Engineer: The target is a bacterial helix-turn-helix transcriptional regulator.

Target sequence: MESYLDIERLASLVRKKRGSRGLRETATDIGNVSPSTLSRVESGKMPDMETFVALCNWLQVPPAELFRTSKEEQLDTPEAIAIQLRADKNLDPAIANALASLVKAAYRDLSQNDGELKQDP

Starting minibinder: SNALSEAMFKAMAVAFRELERRGIPASEIPYKLILRLVREAKAKGMTPEEFYELFKEEVKKYLN

Structure prediction before any mutation:
């Protein structure tokens, strides 16, 4: 029962992009996905790989971002911390960005990788 | 049963983790490559181990 896929995040993104539109219309827009399959994914059911890739293409999200083991196990990385700071609704966005930049700069100084700051958006 | 599909997810997770460990952005892998490999695996009835090795080799070739 190990979940390699962040199915909860996938389901949330699909629900948000579909919005109030019908399942049949949305499944047609995605292509190669039935309305019942789309409904199951929105309810948190694990899709097959073809469905997963089709959804990622429609959502315009790289498949790797939806795997649990690549990002969520390393929430103590500067990139993960920056994401959490920018998503915090209780922080002023300018303050959240400044804190995220500070964390990334500190991590860069501690590592030998010197050229790539992932700032923003 | 979706035994092959589950193996495909496992193989992708392992490969994405390895690419990330090497500092290669897994987001650079195009969806068309992934779809082609999935279709080939299903058409040939690949075992999970066969798919895992295919996926790794094709991703390495693509990133060269």
């Amino acid at each position: 029962m190990e979940s390699y896929l962040d199915i909860e995040r996938l389901a949330s993104l699909v629900r948000k992009k579909r919005g109030s539109r019908g399942l049949r219309e949305t499944a047609t827009d995605i292509g190669n996905v039935s309305p019942s399959t789309l409904s199951r994914v929105e309810s948190g059911k694990m899709p097959d790989m073809e469905t997963f890739v089709a959804l990622c293409n429609w959502l315009q999200v790289p498949p790797a971002e939806l795997f649990r083991t690549s990002k969520e196990e390393q929430l103590d990385t500067p990139e993960a911390i920056a994401i959490q700071l920018r998503a915090d609704k209780n922080l002023d966005p300018a303050i959240a960005n400044a804190l995220a930049s500070l964390v990334k700069a500190a991590y860069r100084d501690l590592s030998q990788n010197d050229g790539e700051l992932k700032q923003d958006p | 049963s979706n035994a092959l599909s589950e193996a495909m997810f496992k193989a992708m997770a392992v490969a994405f983790r390895e690419l990330e460990r090497r500092g290669i952005p897994a987001s650079e892998i195009p969806y068309k490559l992934i779809l082609r490999l999935v279709r080939e695996a299903k058409a040939k009835g690949m075992t999970p181990e066969e798919f895992y090795e295919l996926f790794k080799e094709e991703v390495k070739k693509y990133l060269n």

Analyst: All structures and binding outcomes discussed here are computed, not measured.

Engineer: Round 1 mutates the binder with F9G and A13V in helix 1 and R39F in helix 2. What do the original residues touch, and what happens?

Analyst: The starting design has no reliable placement on the target, so its contacts are unknown. The variant ranks lower and cannot be placed either. The start remains our baseline, the best design so far.

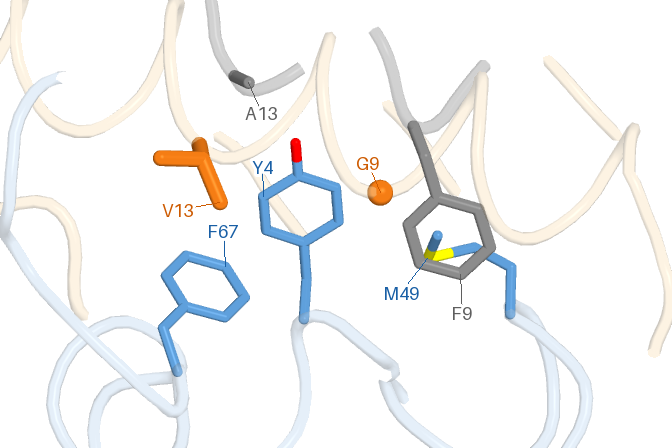
F9G and A13V near target Y4, M49 and F67, with the old binder overlaid on the new pose, old side chains gray, new ones orange and target residues blue. Only one of the repeated predictions is pictured each time, with dashes for its possible hydrogen bonds; only those that persist from model to model count as bonds in the text.

Engineer: Round 2 tries F9L alone, swapping the aromatic ring for a branched aliphatic chain. How does it fare?

Analyst: It is a poorer predicted binder. Its position is still uncertain, so contacts cannot explain why.

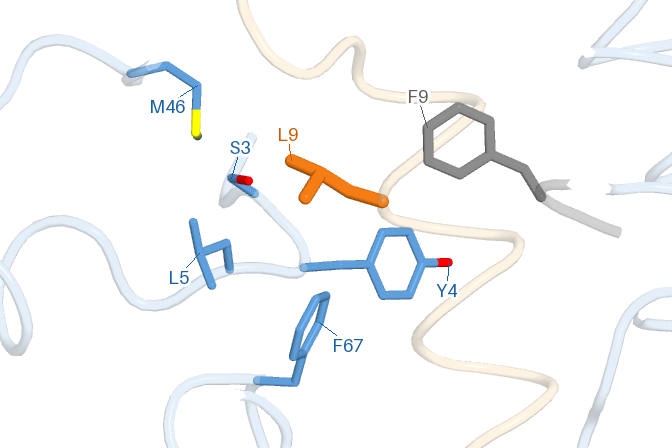
F9L beside target Y4, L5, M46 and F67, with the old binder overlaid.

Engineer: What about a positive charge there, F9R, in round 3?

Analyst: That also ranks lower, again without a trustworthy structure to interpret. The binder keeps F9.

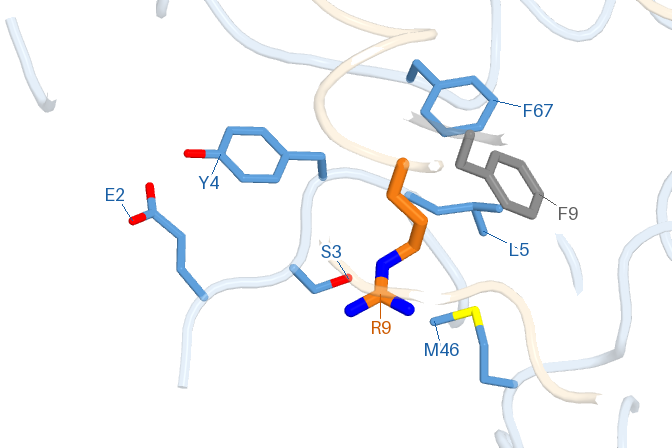
F9R beside target E2, Y4, L5 and F67, with the old binder overlaid.

Engineer: Round 4 combines F9M and F16S in helix 1 with K42R in helix 2. What is the result?

Analyst: The set is predicted to destabilize the complex. No clear binding arrangement emerges, and the loss cannot be assigned to any one mutation.

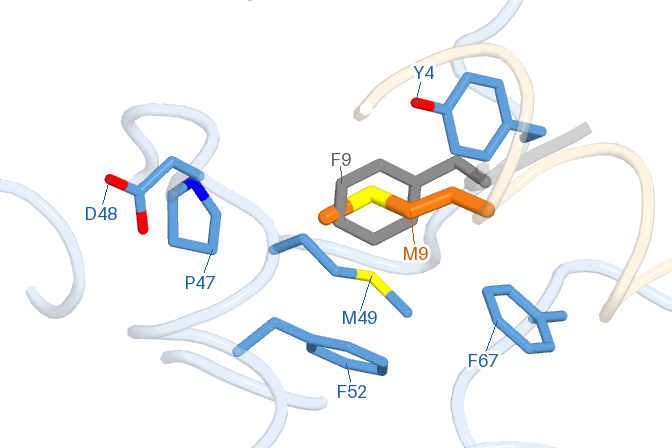
F9M near target P47, M49, F52 and F67, with the old binder overlaid.

Engineer: Round 5 enlarges a helix 1 ring with F16W and removes a helix 2 ring with Y31Q. How does that compare?

Analyst: It ranks lower than the starting design, which stays the baseline. The docking is too uncertain to suggest a reason.

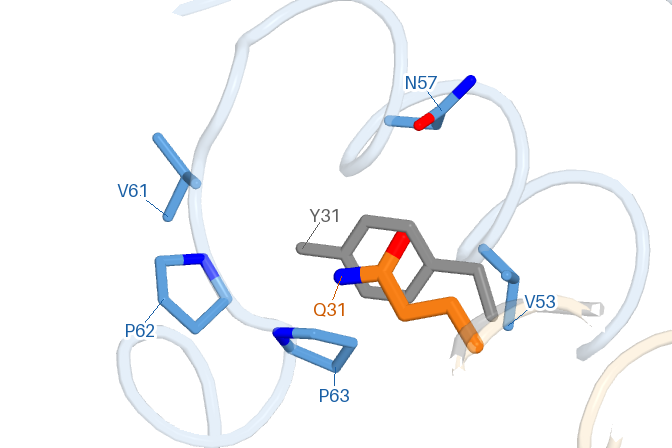
Y31Q near target V53, N57, V61 and P63, with the old binder overlaid.

Engineer: Round 6 exchanges one positive residue for another in helix 1, K10R. What follows?

Analyst: The variant ranks far higher and becomes the baseline. The binder now has a well-defined position, with its R10 lying against target Y4. Arginine's flat guanidinium group may suit an aromatic neighbor better than lysine's amine does, though this contact alone hardly explains so large a gain.

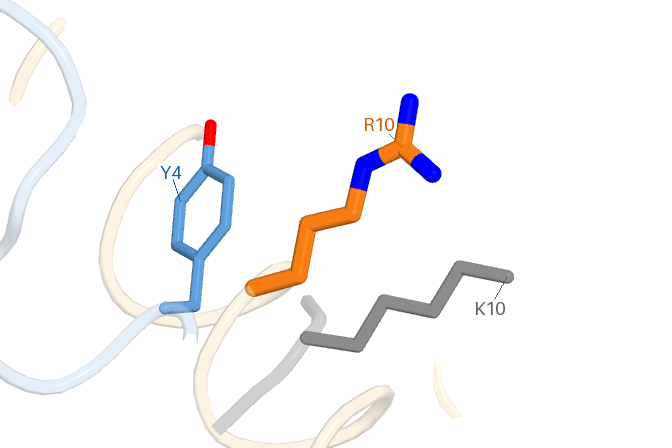
K10R beside target Y4.

Engineer: Round 7 is A13G. This helix 1 alanine rests against target Y4 and F67. What does removing its methyl group do?

Analyst: It gives a better predicted binder, and G13 is carried forward. The glycine only grazes target S3 and F67. The binder shifts, bringing its loop residue S27 against target P62, while its E6 leaves target S3. Glycine usually costs helix stability, but here the extra room may let the binder settle more favorably.

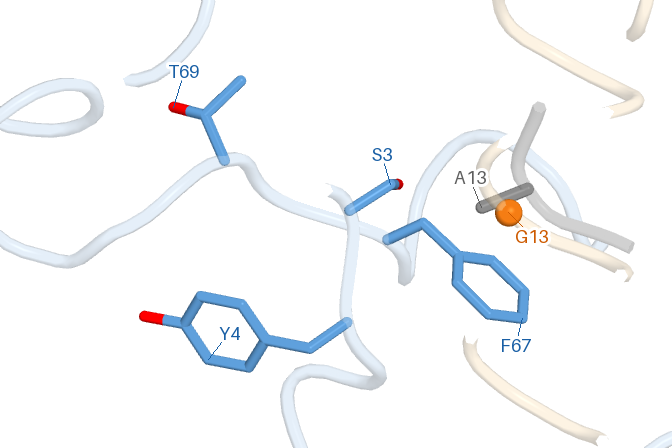
A13G near target S3, Y4, F67 and T69.

Engineer: Round 8 makes M12R and R17M in helix 1. Binder M12 nestles against target M49, F52 and F67, and R17 touches target M1. How does the exchange turn out?

Analyst: It is predicted to destabilize the complex greatly, and the binder can no longer be placed reliably. Putting a charge into a hydrophobic patch is a plausible cause, although R17M may contribute.

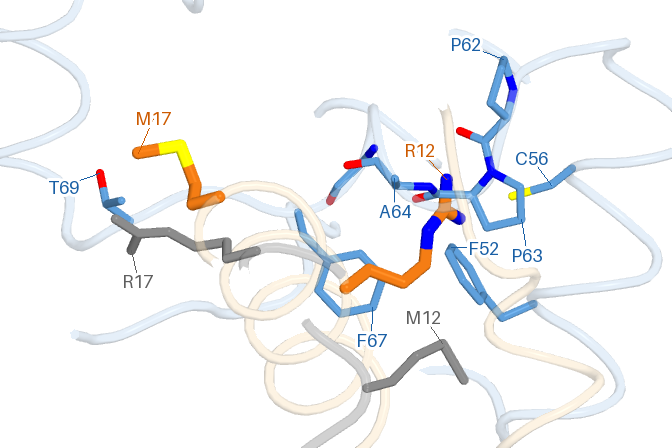
M12R and R17M overlaid on the earlier pose, near target F52, P63, F67 and T69.

Engineer: Round 9 has M8Q and F9L in helix 1, plus I34F in helix 2. What do the old residues contact, and how does it rank?

Analyst: Binder M8 touches target M49, and I34 meets target V53 and P63. Binder F9 sits among target L5, M46, P47, D48, M49, F52 and F67. The variant ranks far lower and has no dependable placement. Leucine may underfill the space around F9, but the mutations are not tested separately on this baseline.

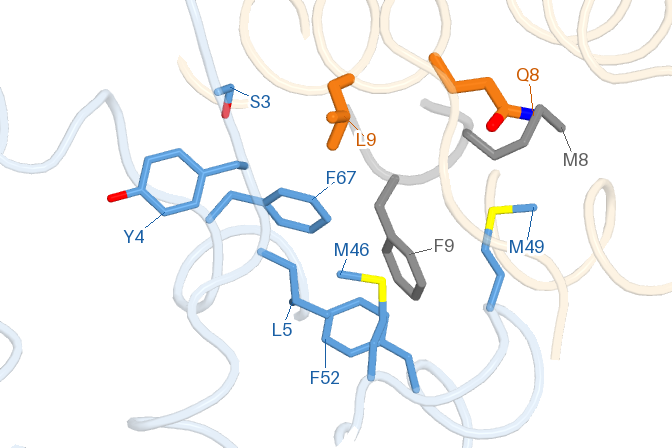
F9L and M8Q overlaid on the earlier pose, near target L5, M46, M49, F52 and F67.

Engineer: Round 10 pairs R10A with M12Q. In the baseline, R10 forms a salt bridge with target E2, while M12 covers target M49, F52 and F67. What is predicted?

Analyst: This is a much poorer predicted binder, with no settled position. Alanine cannot form the salt bridge, and glutamine brings a polar amide to a nonpolar surface. Either could account for the drop.

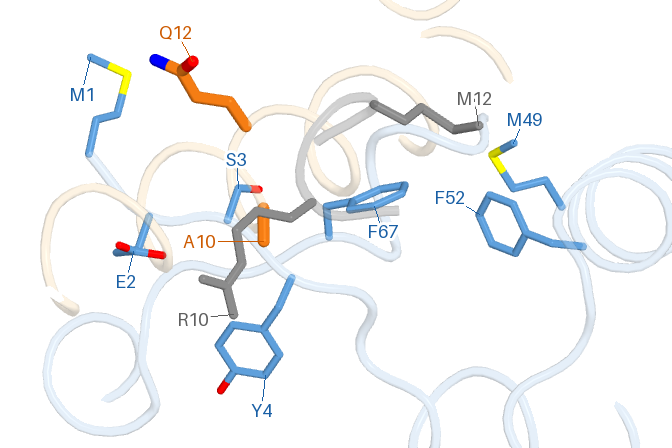
M12Q and R10A overlaid on the earlier pose, near target E2, Y4, M49, F52 and F67.

Engineer: Round 11 combines R10K, at that salt bridge, with F16W. Binder F16 lies against target P63, A64 and F67. Where does the pair land?

Analyst: It ranks lower. K10 touches target Y4 but makes no bridge to target E2, and W16 keeps target P63 and A64 but loses F67. As the binder moves, its F9, M12 and S27 lose target F67, F52 and P62, respectively. The larger ring may push helix 1 out of place, though its effect is mixed with the lysine's.

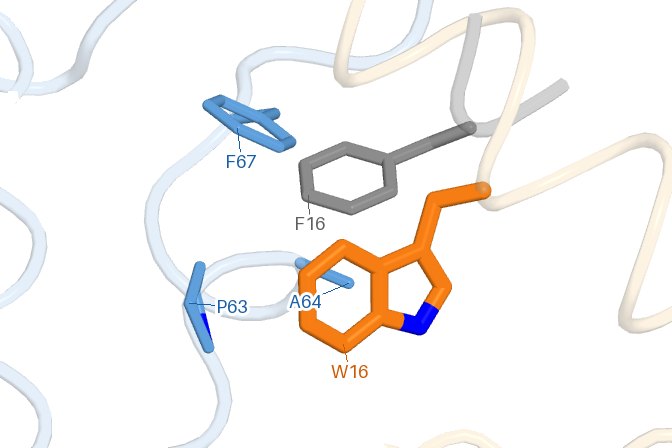
F16W beside target P63, A64 and F67.

Engineer: Round 12 changes each helix in order, with S5A, I34F and F51W. Beforehand, S5 skims target M46 and P47, I34 contacts target V53 and P63, and F51 contacts target M49. What happens?

Analyst: The design ranks far lower, and its placement becomes unreliable. The bulkier side chains may crowd the interface or the binder's own core. Both sets containing I34F fare badly, but neither isolates it.

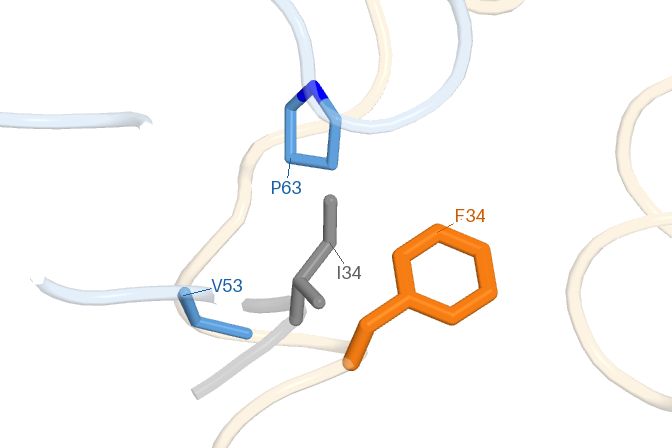
I34F overlaid on the earlier pose, near target V53 and P63.

Engineer: Round 13 brings F9L, G13K and V14T to helix 1. F9 occupies the target's pocket around M49 and F67, G13 brushes target S3 and F67, and V14 brushes target M1 and S3. How do they do?

Analyst: Together they are predicted to destabilize the complex severely, leaving no credible pose. A long lysine may not fit where glycine outranks even alanine. Losing the F9 ring or adding the polar threonine could also matter.

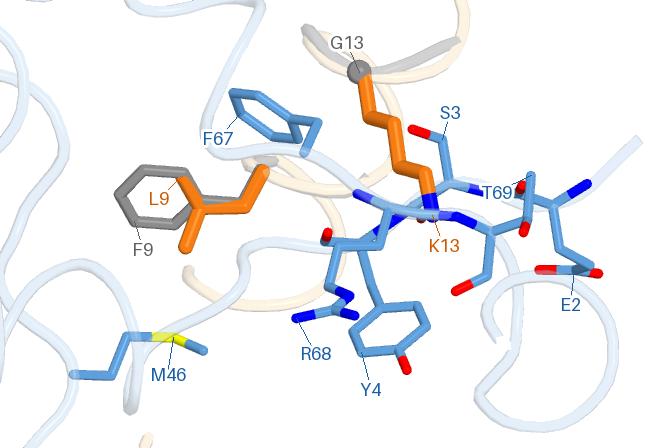
F9L and G13K overlaid on the earlier pose, near target S3, Y4, M46 and F67.

Engineer: Round 14 keeps things hydrophobic with M12V and F16M. Both old residues touch target F67, with M12 also on target M49 and F52, and F16 on target P63 and A64. What is the effect?

Analyst: The result is a far poorer predicted binder whose contacts cannot be trusted. Hydrophobicity alone seems insufficient. Valine is shorter than methionine and less suited to a helix, while methionine lacks phenylalanine's flat face. Which matters more is unresolved.

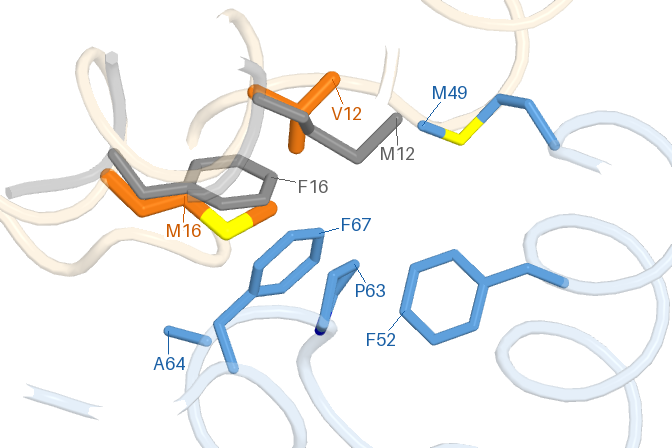
F16M and M12V near target M49, F52, P63, A64 and F67.

Engineer: Round 15 makes S5Q in helix 1 and A26S in the following loop. S5 has only slight contact with target M46 and P47, as A26 does with target A64. How does it compare?

Analyst: It ranks higher, and both mutations join the baseline. Q5 rests against target M46 and D48, while S26 still only skims target A64. The binder shifts, and its S27 leaves target P62. Glutamine's longer reach toward the target loop may help, but the gain belongs to the pair.

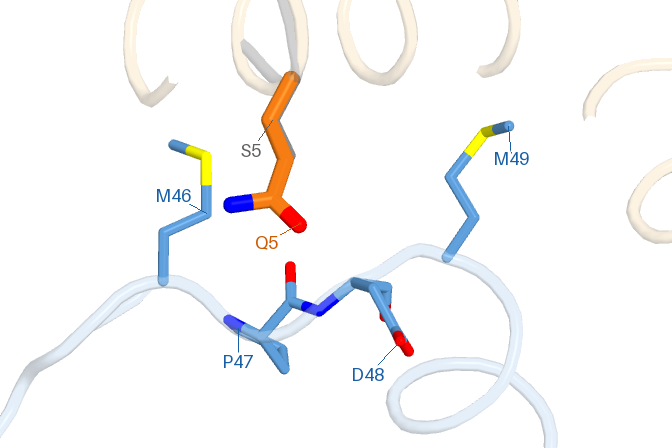
S5Q near target M46, P47, D48 and M49, with the old binder overlaid.

Engineer: Round 16 removes a negative charge from helix 1 with E6Q. The glutamate lies against target M46. Does the charge matter?

Analyst: The ranking is essentially unchanged, so the baseline keeps E6. Q6 touches target M46 too, suggesting that this contact depends more on side-chain shape than on charge.

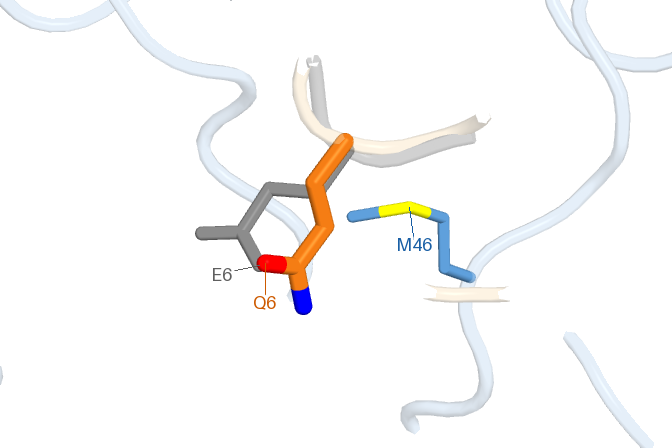
E6Q beside target M46.

Engineer: Round 17 combines V14K in helix 1 with L54F and K56I in helix 3. V14 now grazes target M1, S3 and A106, L54 has no consistent target contact, and K56 forms a salt bridge with target D109. What comes of it?

Analyst: The set is predicted to stabilize the complex and becomes the baseline. K14 just reaches target S3, and neither F54 nor I56 holds a target contact, so that salt bridge is gone. The binder shifts: its S26 settles against target A64 and hydrogen-bonds to that backbone, and its S27 regains target P62. Meanwhile, Q5 loses target D48 and Y31 loses target V53. The benefit may be indirect, perhaps through repacking within the binder, and no single mutation can be credited.

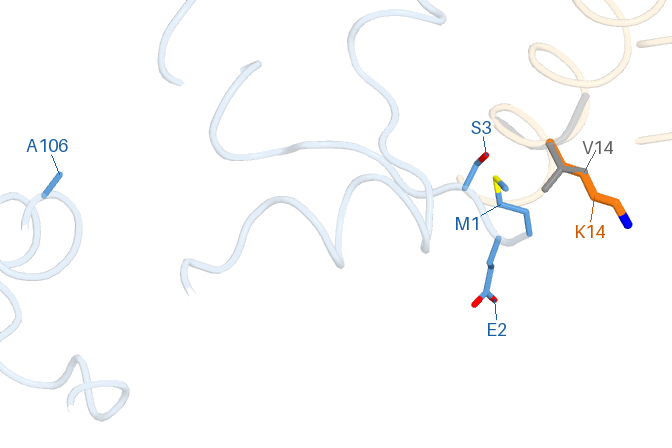
V14K near target M1, E2, S3 and A106.

Engineer: Round 18 tries M12K alone, where the methionine contacts target M49, F52 and F67. How does it rank?

Analyst: Far lower, so M12 stays. K12 retains target M49 but loses F52 and F67. Lysine has similar reach, so its charged tip is probably what this nonpolar patch disfavors. That agrees with the losses in the sets containing M12R and M12Q.

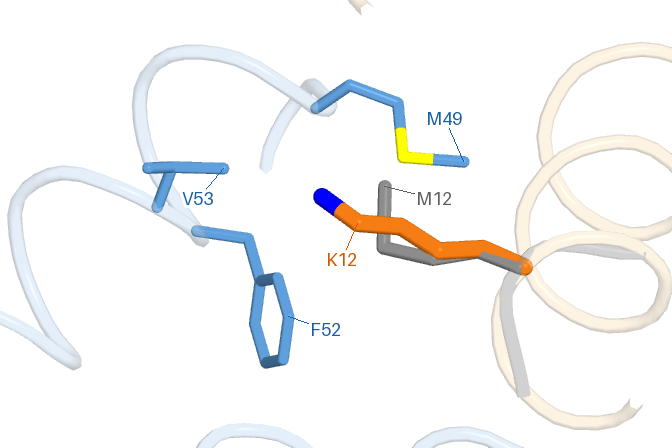
M12K near target M49, F52 and V53, with the old binder overlaid.

Engineer: Which design is best overall?

Analyst: The round 17 design, which ranks far higher than the start and has a confidently predicted interface. It carries S5Q, K10R, A13G, V14K, A26S, L54F and K56I.

Final sequence: SNALQEAMFRAMGKAFRELERRGIPSSEIPYKLILRLVREAKAKGMTPEEFYEFFIEEVKKYLN

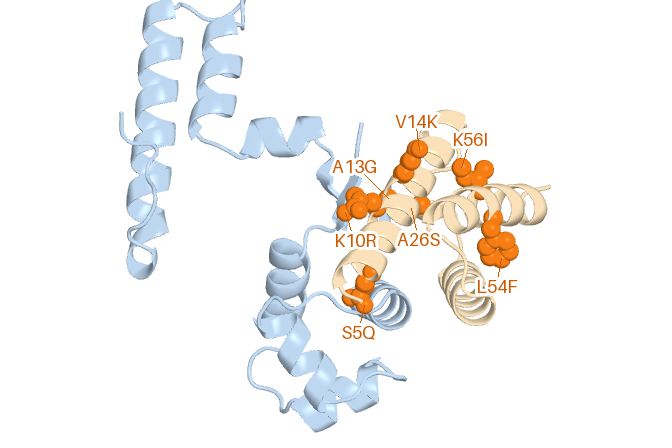
The whole final complex, with the target pale blue, the binder pale orange and side chains that differ from the start as orange spheres.

Engineer: What does this target want from a binder?

Analyst: The predictions favor a closely fitted hydrophobic face on helix 1. Binder F9 and M12 cover target M49, F52 and F67, while F16 spans target P63, A64 and F67. That suggests phenylalanine at 9 and 16 and a long, uncharged, nonpolar chain at 12. Single mutations also support glycine over alanine at 13 and arginine over lysine at 10, where it meets target E2 and Y4.

Around that center, binder M8, V38 and F51 gather on target M49, and I34 touches target V53. Polar groups secure the edges. Q5 hydrogen-bonds to the target backbone at M46 and P47, S26 at A64, and Y31 at C56 and V61, while binder R39 forms a salt bridge with target E50. These contacts are modelled, but their individual worth is untested.

The predictions most clearly disfavor a positive charge at binder position 12. With less certainty, because the evidence comes from combined mutations or uncertain poses, they also argue against a polar or shorter residue at 12, replacing F9 or F16, and adding bulk at 13, 34 or 51.